The starting design was an 85-residue minibinder modeled against the Sm-like protein LSM8 of Arabidopsis thaliana. All complexes described here were computed, and the binding outcomes were predicted from them rather than measured.

Target sequence: MAATTGLETLVDQIISVITNDGRNIVGVLKGFDQATNIILDESHERVFSTKEGVQQHVLGLYIIRGDNIGVIGELDEELDASLDFSKLRAHPLKPVVH

Starting binder sequence: PPPSSYGLPVKPDKETLLAYAESVKDEDPLLFNMIWGLLYARGLISEEELEEMPQYINPPNRVVFSGGRVIEFYKDEDGNKVIRV

Structure prediction before any mutation:
């Protein structure tokens, strides 16, 4: 109902999305509707593990249903550029439980 | 139930997006409208072609794209499809 109000400011920005099924999708917000369905361009998925560096899988144009969005935020490009994904280790993301 | 997210080819063409829209139209009408709006916003279809989309425009929705482009889908009092670009 009011969920689409903040998205206008994020259009054409690089955003990071954590889905309710525990995926991290990063891309440029190109469109959205009143149900918070979003369209990302130049997107990729980031997969974290304790054994290997962060894996990045190219998705390109990607649509995420509003009911699968757990968290949306603008990517901090300076911080992100400082990370070495080949050395970063973390536990896999867990599904969001409501 | 419809998939919670959808992956498309890196550079989807008109045919791919149309097939995708058809695959979701009964289960996710808002997403159906969004994909048709995307086709128009990216210049892959004309306004005339957008007006030819199937009559499954329910519920009404408003889609915002980059460049300030807003497309509204709704039905008037008589049940006629209206697409406002």
């Amino acid at each position: 109902m009011a969920a689409t109000t903040g998205l206008e400011t994020l259009v054409d920005q690089i955003i990071s999305v954590i889905t309710n099924d525990g995926r991290n999708i990063v891309g440029v917000l190109k469109g959205f509707d009143q149900a918070t369905n979003i369209i990302l361009d130049e997107s990729h998925e980031r997969v974290f593990s304790t054994k290997e560096g962060v894996q990045q899988h190219v998705l390109g144009l990607y649509i995420i249903r509003g009911d699968n969005i757990g968290v949306i935020g603008e990517l901090d490009e300076e911080l992100d550029a400082s990370l070495d994904f080949s050395k970063l280790r973390a536990h896999p993301l867990k599904p969001v439980v409501h | 139930p419809p998939p919670s997210s959808y992956g498309l080819p890196v550079k989807p063409d008109k045919e791919t997006l149309l097939a995708y829209a058809e695959s979701v139209k009964d289960e996710d009408p808002l997403l159906f409208n969004m994909i048709w709006g995307l086709l128009y916003a990216r210049g892959l279809i004309s306004e005339e072609e957008l007006e030819e989309m199937p009559q499954y425009i329910n519920p009404p929705n408003r889609v915002v794209f980059s460049g300030g482009r807003v497309i509204e889908f709704y039905k008037d009092e008589d049940g006629n499809k209206v697409i406002r670009v």

The binder paired with target strands through backbone hydrogen bonds. Its S4 and Y6 bonded to target R65 and I63, and its V64 and S66 to target F32 and K30. From the binder's second helix, M34 lay against target F32, D33, N37, I38 and I39, while L38 also met target I39. Binder D28 formed a salt bridge with target R65.

Each design was made from, and compared with, the best one so far, called the reference. Residues below belong to the binder unless marked as the target's.

The first design combined L38->V with P60->H. L38 had rested on target I39, and the backbone of loop residue P60 had bonded to target Q34. Predicted affinity decreased, and no reliable pose emerged. Valine may have been too short to preserve the packing, although losing proline could also have loosened the loop.

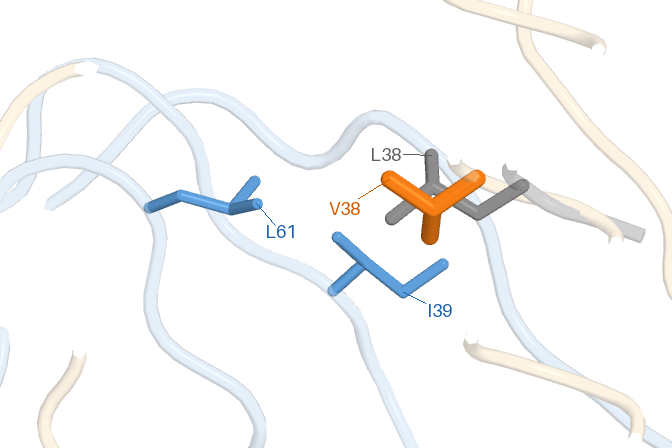
L38->V, with the old side chain in gray, the new one in orange, and target I39 and L61 in blue. Dashes in these pictures mark polar contacts in a single prediction; the description keeps to bonds found in a majority of the models.

L8->V and M34->W came next. L8, in the first strand, had grazed target L59, L61 and I63, whereas M34 had nestled into the patch around target F32 and I39. The pair lowered predicted affinity and left the binder's placement uncertain. A rigid indole may not have fitted where flexible methionine did, but neither replacement was tested alone.

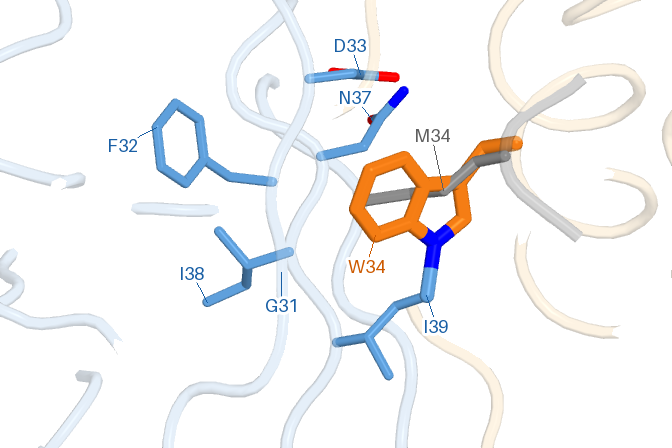
M34->W among target F32, D33, N37, I38 and I39.

S4->Q lengthened a loop residue that had bonded to target N68 and to the backbone of target R65. Predicted affinity was essentially unchanged, and the reference stood. Glutamine kept the backbone bond and still leaned on target N68 without hydrogen bonding to it, while D28 gained packing against target R65. The lost bond was apparently dispensable or compensated.

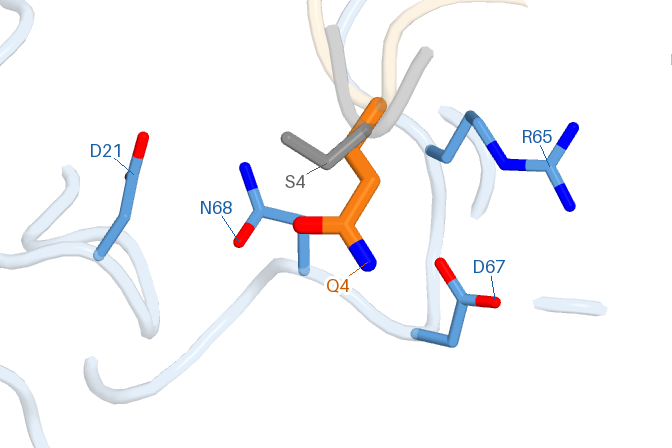
S4->Q near target D21, R65, D67 and N68.

In the second strand, V63->H replaced a residue in light contact with target F32 and D33. Predicted affinity held level, so valine stayed. Histidine lay against target D33, R62 gained a salt bridge with target E8, and the G67 backbone bonded to target D12. These additions brought no evident net benefit.

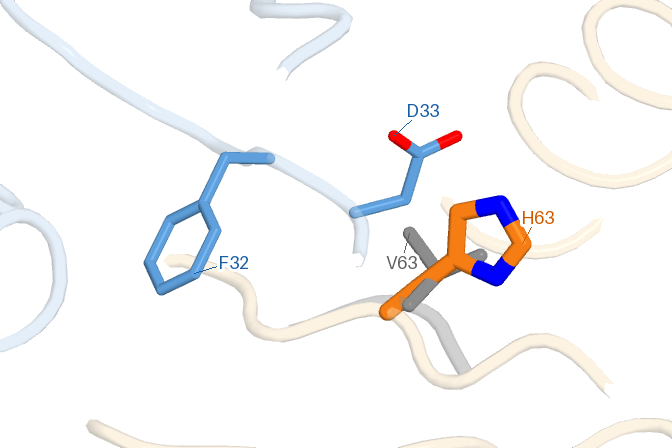
V63->H beside target F32 and D33.

Another design joined S5->T to M34->R. S5, in the first strand, had hydrogen bonded to target R23 and Y62, and M34 had covered the patch around target F32 and I39. Predicted affinity decreased sharply, with no dependable pose. Placing a charge against partly nonpolar surface seemed the likelier cause, though threonine's share could not be separated.

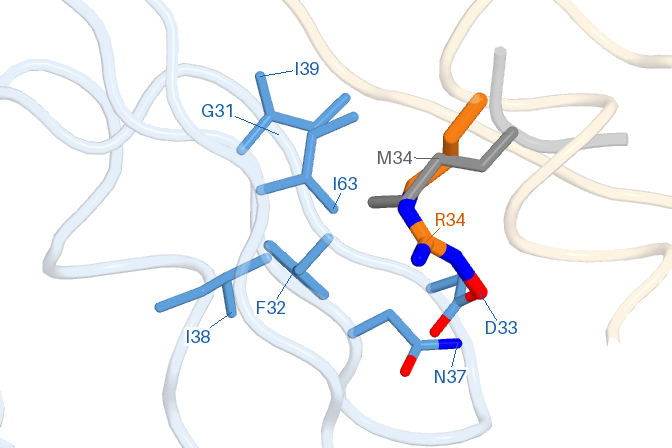
M34->R among target F32, D33, N37, I39 and I63.

L30->F enlarged a second-helix residue that had skimmed target D33, Q34, A35 and N37. There was no appreciable change in predicted affinity, and the replacement was not kept. The ring settled against target Q34, suggesting that this polar margin had room for a larger hydrophobic group but offered it little reward.

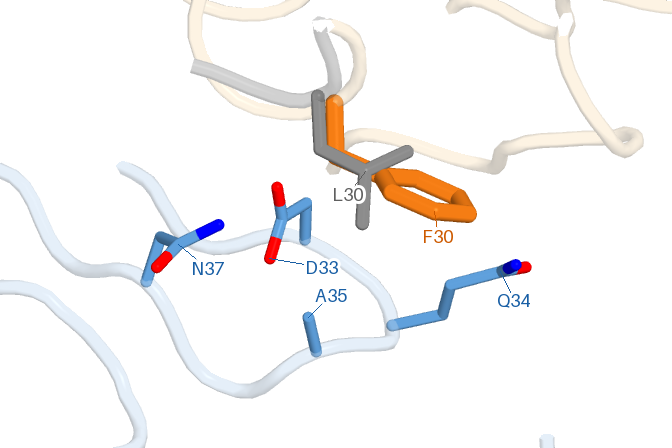
L30->F beside target D33, Q34, A35 and N37.

L30->H, at the same margin, was paired with F65->Q in the second strand, where F65 had brushed target K30, G31 and I39. A decrease in predicted affinity followed, and the complex could not be modeled with confidence. Both replacements made hydrophobic positions more polar, possibly disturbing the interface or the binder's own packing.

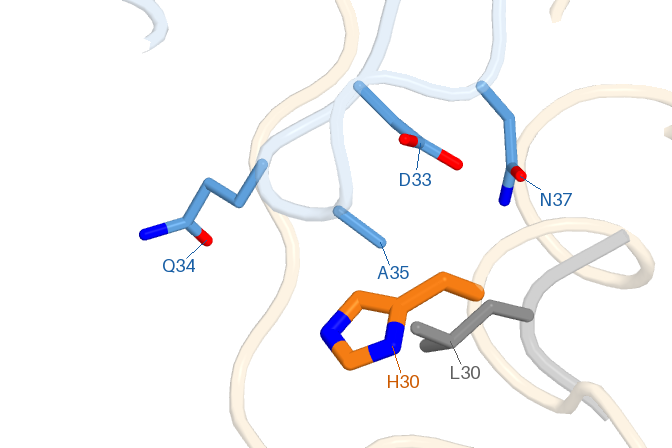
L30->H near target D33, Q34, A35 and N37.

G7->W and G67->V added side chains to the first strand and a loop, where the glycines had made only faint contact with target Y62 and D12, respectively. Predicted affinity fell, and no convincing pose was found. Glycine permits close approaches and unusual backbone angles, either of which might have been lost.

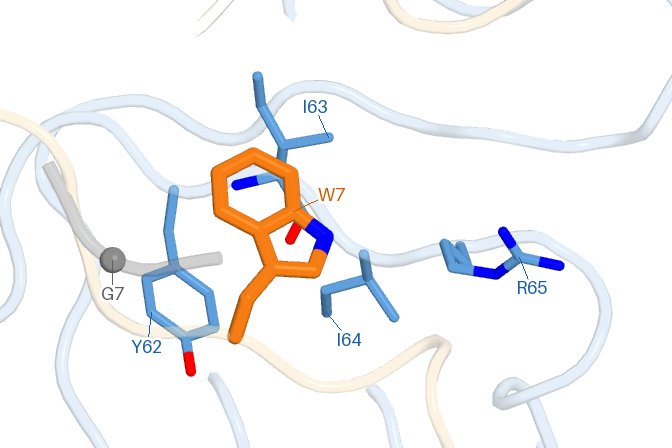
G7->W, with the variant laid onto the earlier design's pose, near target Y62, I63, I64 and R65.

L38->K changed only the helical leucine that had rested on target I39. The decrease in predicted affinity was large. No trustworthy pose remained to inspect, but lysine probably brought an uncompensated charge to a hydrophobic contact. Together with the earlier valine design, this suggested a need for both nonpolar character and sufficient reach.

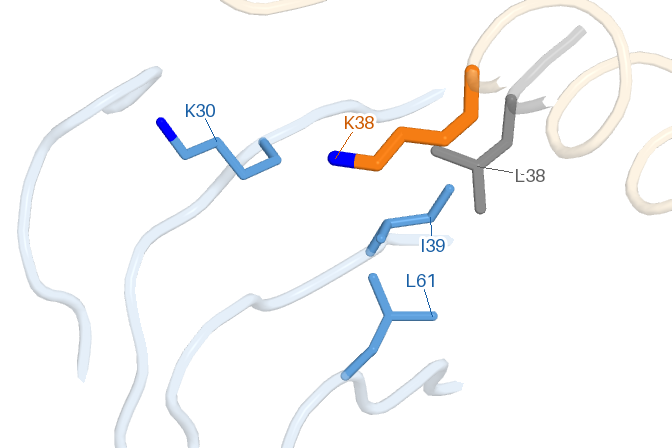
L38->K near target K30, I39 and L61.

P3->W was combined with F65->H. P3, in the amino-terminal loop, had just reached target R65, and F65 had lightly touched target K30, G31 and I39. Predicted affinity decreased, leaving the binding arrangement unresolved. A more polar residue at position 65 was again a possible cause, as was the bulky tryptophan.

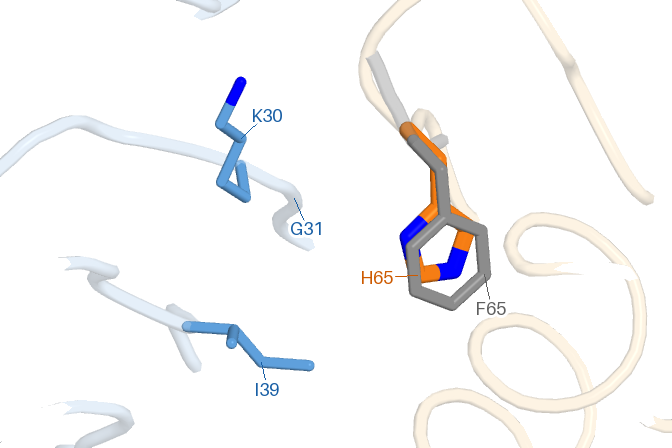
F65->H beside target K30, G31 and I39.

N61->S and I83->V shortened side chains in the second and fourth strands. N61 had grazed target D33 and Q34, while I83 had no persistent target contact. Predicted affinity increased, and this design became the reference. Serine only brushed target Q34, valine stayed out of steady contact, and Y6 lost its packing against target R65. The contacts did not explain the gain.

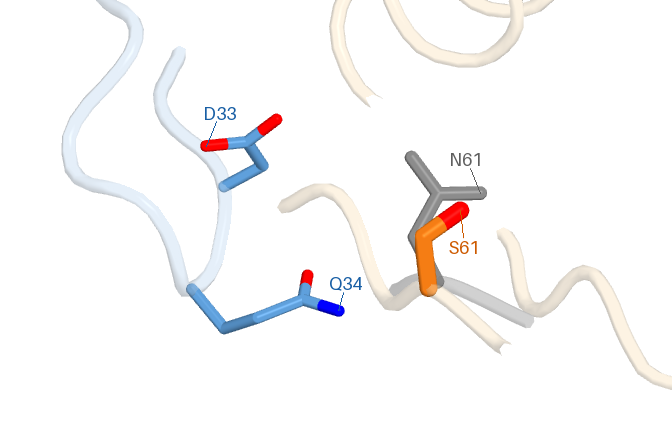
N61->S near target D33 and Q34.

On that background came L8->G and R42->P. L8 had skimmed target I63, and R42, in the second helix, had skimmed target D41 and L61. Predicted affinity remained about the same, and neither replacement was retained. Glycine formed a backbone bond with target L59, whereas proline made no lasting contact. Opposing effects may have canceled.

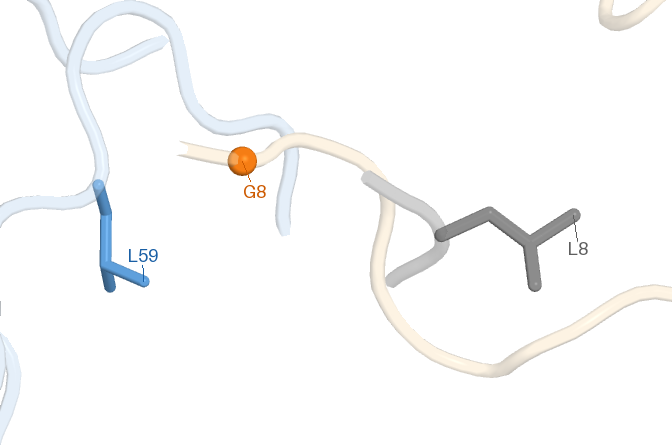
L8->G near target L59, with the old binder laid onto the new pose.

S5->D introduced a negative charge where serine, in the model of this reference, had only grazed target N68. The replacement made little difference to predicted affinity and was set aside. Aspartate lay loosely near target I64, R65 and N68 without forming a salt bridge, so its charge apparently found little use.

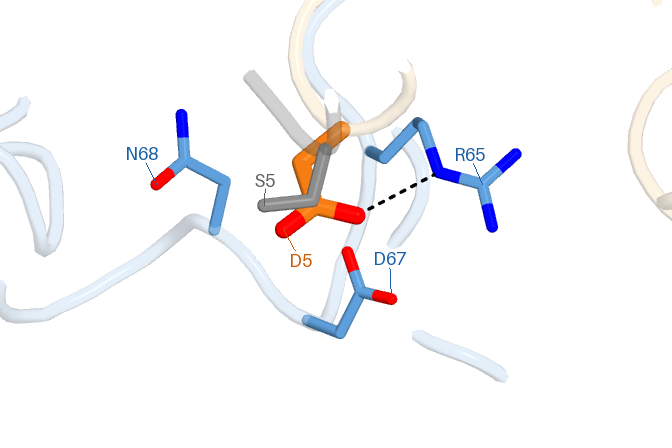
S5->D near target R65, D67 and N68.

R42->M replaced the helical arginine that had made glancing contact with target D41 and L61. Predicted affinity rose, and methionine was carried into the new reference. It packed against target L61, while S66 gained packing against target K30 and the G67 backbone bonded to target D12. A flexible nonpolar chain probably suited the target leucine, supplying packing that neither arginine nor proline had provided.

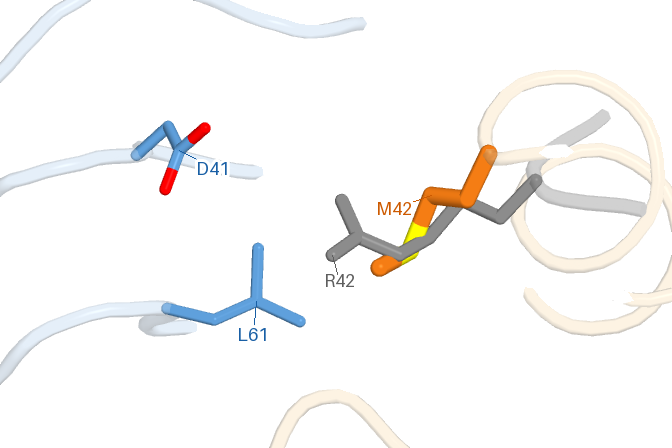
R42->M beside target D41 and L61.

S5->E was then paired with L30->A. In this reference, S5 had lightly touched target R65, D67 and N68, and L30 had rested against target Q34. Together they decreased predicted affinity. Glutamate formed a salt bridge with target R23 and bonded to target Y62, and F65 settled onto target I39. However, alanine only grazed target D33 and N37, S66 and G67 lost their bonds to target D12, and S66 lost its packing against target K30. Those losses may have outweighed the new ion pair.

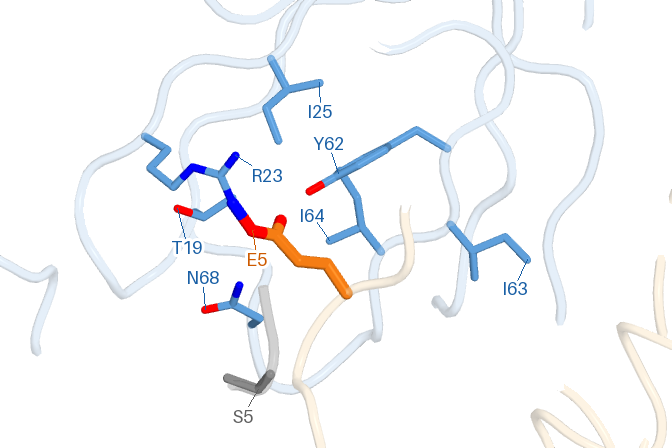
S5->E near target R23, Y62, I64 and N68, with the old binder laid onto the new pose.

Y20->L and P59->R altered the first helix and a loop. Y20 had pressed against target I63, and P59 had lacked any consistent target contact. An increase in predicted affinity made this design the reference. Leucine merely brushed target I63 and arginine found no steady partner, but S4 gained a backbone bond with target R65, and S5 and Y6 packed against target I64 and R65, respectively. The smaller leucine may have let the first strand settle, although its effect was not isolated.

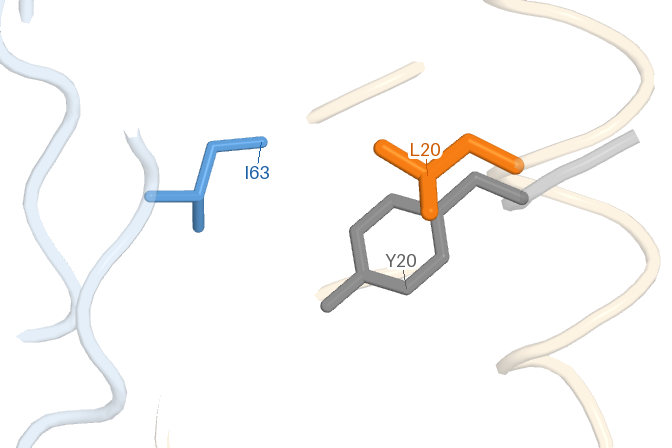
Y20->L beside target I63.

L31->F and F65->L exchanged aliphatic and aromatic side chains. L31, in the second helix, had just reached target N37 and I63, and F65 had skimmed target V11, K30, G31 and I39. Predicted affinity dropped. F31 packed against target I63 and L65 kept the same light contacts, but bonds from S5 to target R23 and from G67 to target D12 disappeared. Either change in shape could have shifted the binder's strands.

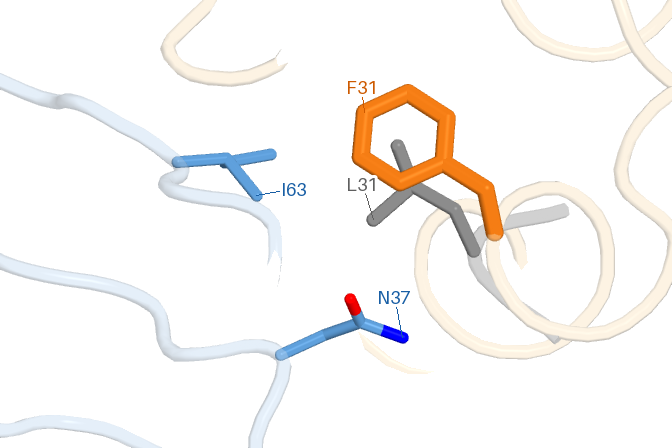
L31->F near target N37 and I63.

S46->D placed a charge in a loop, at a position with no regular target contact. Predicted affinity stayed much as it was, and the reference was retained. Aspartate likewise found no steady partner, as might be expected away from the interface.

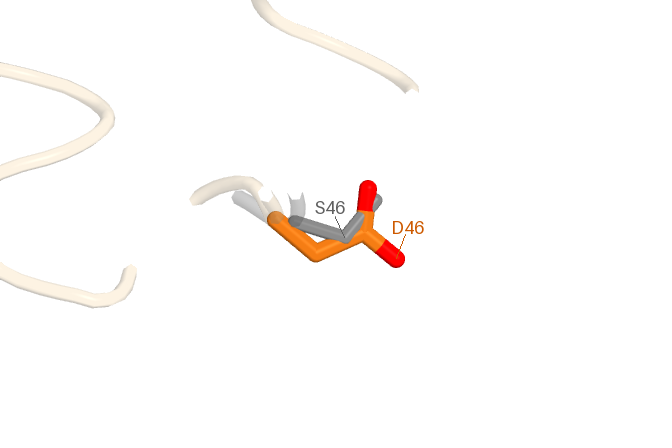
S46->D, with no target residue close enough to be drawn.

The best design overall carried Y20->L, R42->M, P59->R, N61->S and I83->V. Its predicted affinity had increased greatly over that of the starting design, and its interface was modeled with confidence.

Final binder sequence: PPPSSYGLPVKPDKETLLALAESVKDEDPLLFNMIWGLLYAMGLISEEELEEMPQYINRPSRVVFSGGRVIEFYKDEDGNKVVRV

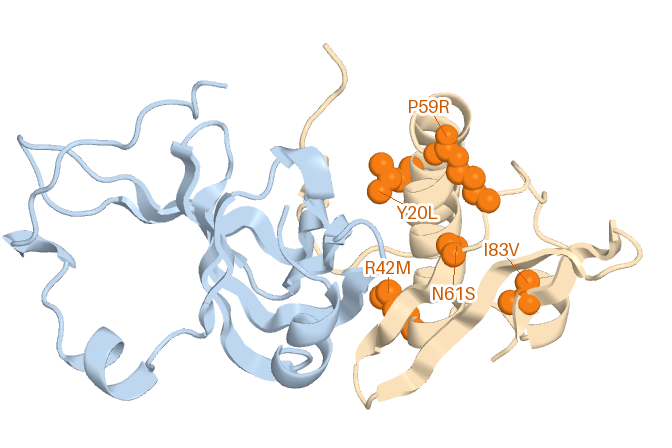
The whole final complex, with the target in pale blue, the binder in pale orange, and side chains that differ from the start as orange spheres.

The predictions favored a binder that preserved backbone pairing with the target's strands. In the final model, S4, Y6 and L8 paired with target R65, I63 and L61, while V64 and S66 paired with target F32 and K30. Polar contacts accompanied this framework: S5 with target R23 and Y62, acidic D28 with target R65, the P60 and R62 backbone bonds with target Q34, and S66 and G67 with target D12.

From the second helix, the predictions favored nonpolar side chains of suitable reach: methionine at 34 against target F32 and I39, leucine at 38 against target I39, and methionine at 42 against target L61. Evidence from paired replacements also supported, less firmly, phenylalanine at 65, a sizable hydrophobic residue at 30, leucine at 20, and glycine at 7 and 67. The clearest thing to avoid was positive charge at 38, and probably charge or great bulk at 34. Extra contacts at the margins, even salt bridges, were no assurance of increased predicted affinity.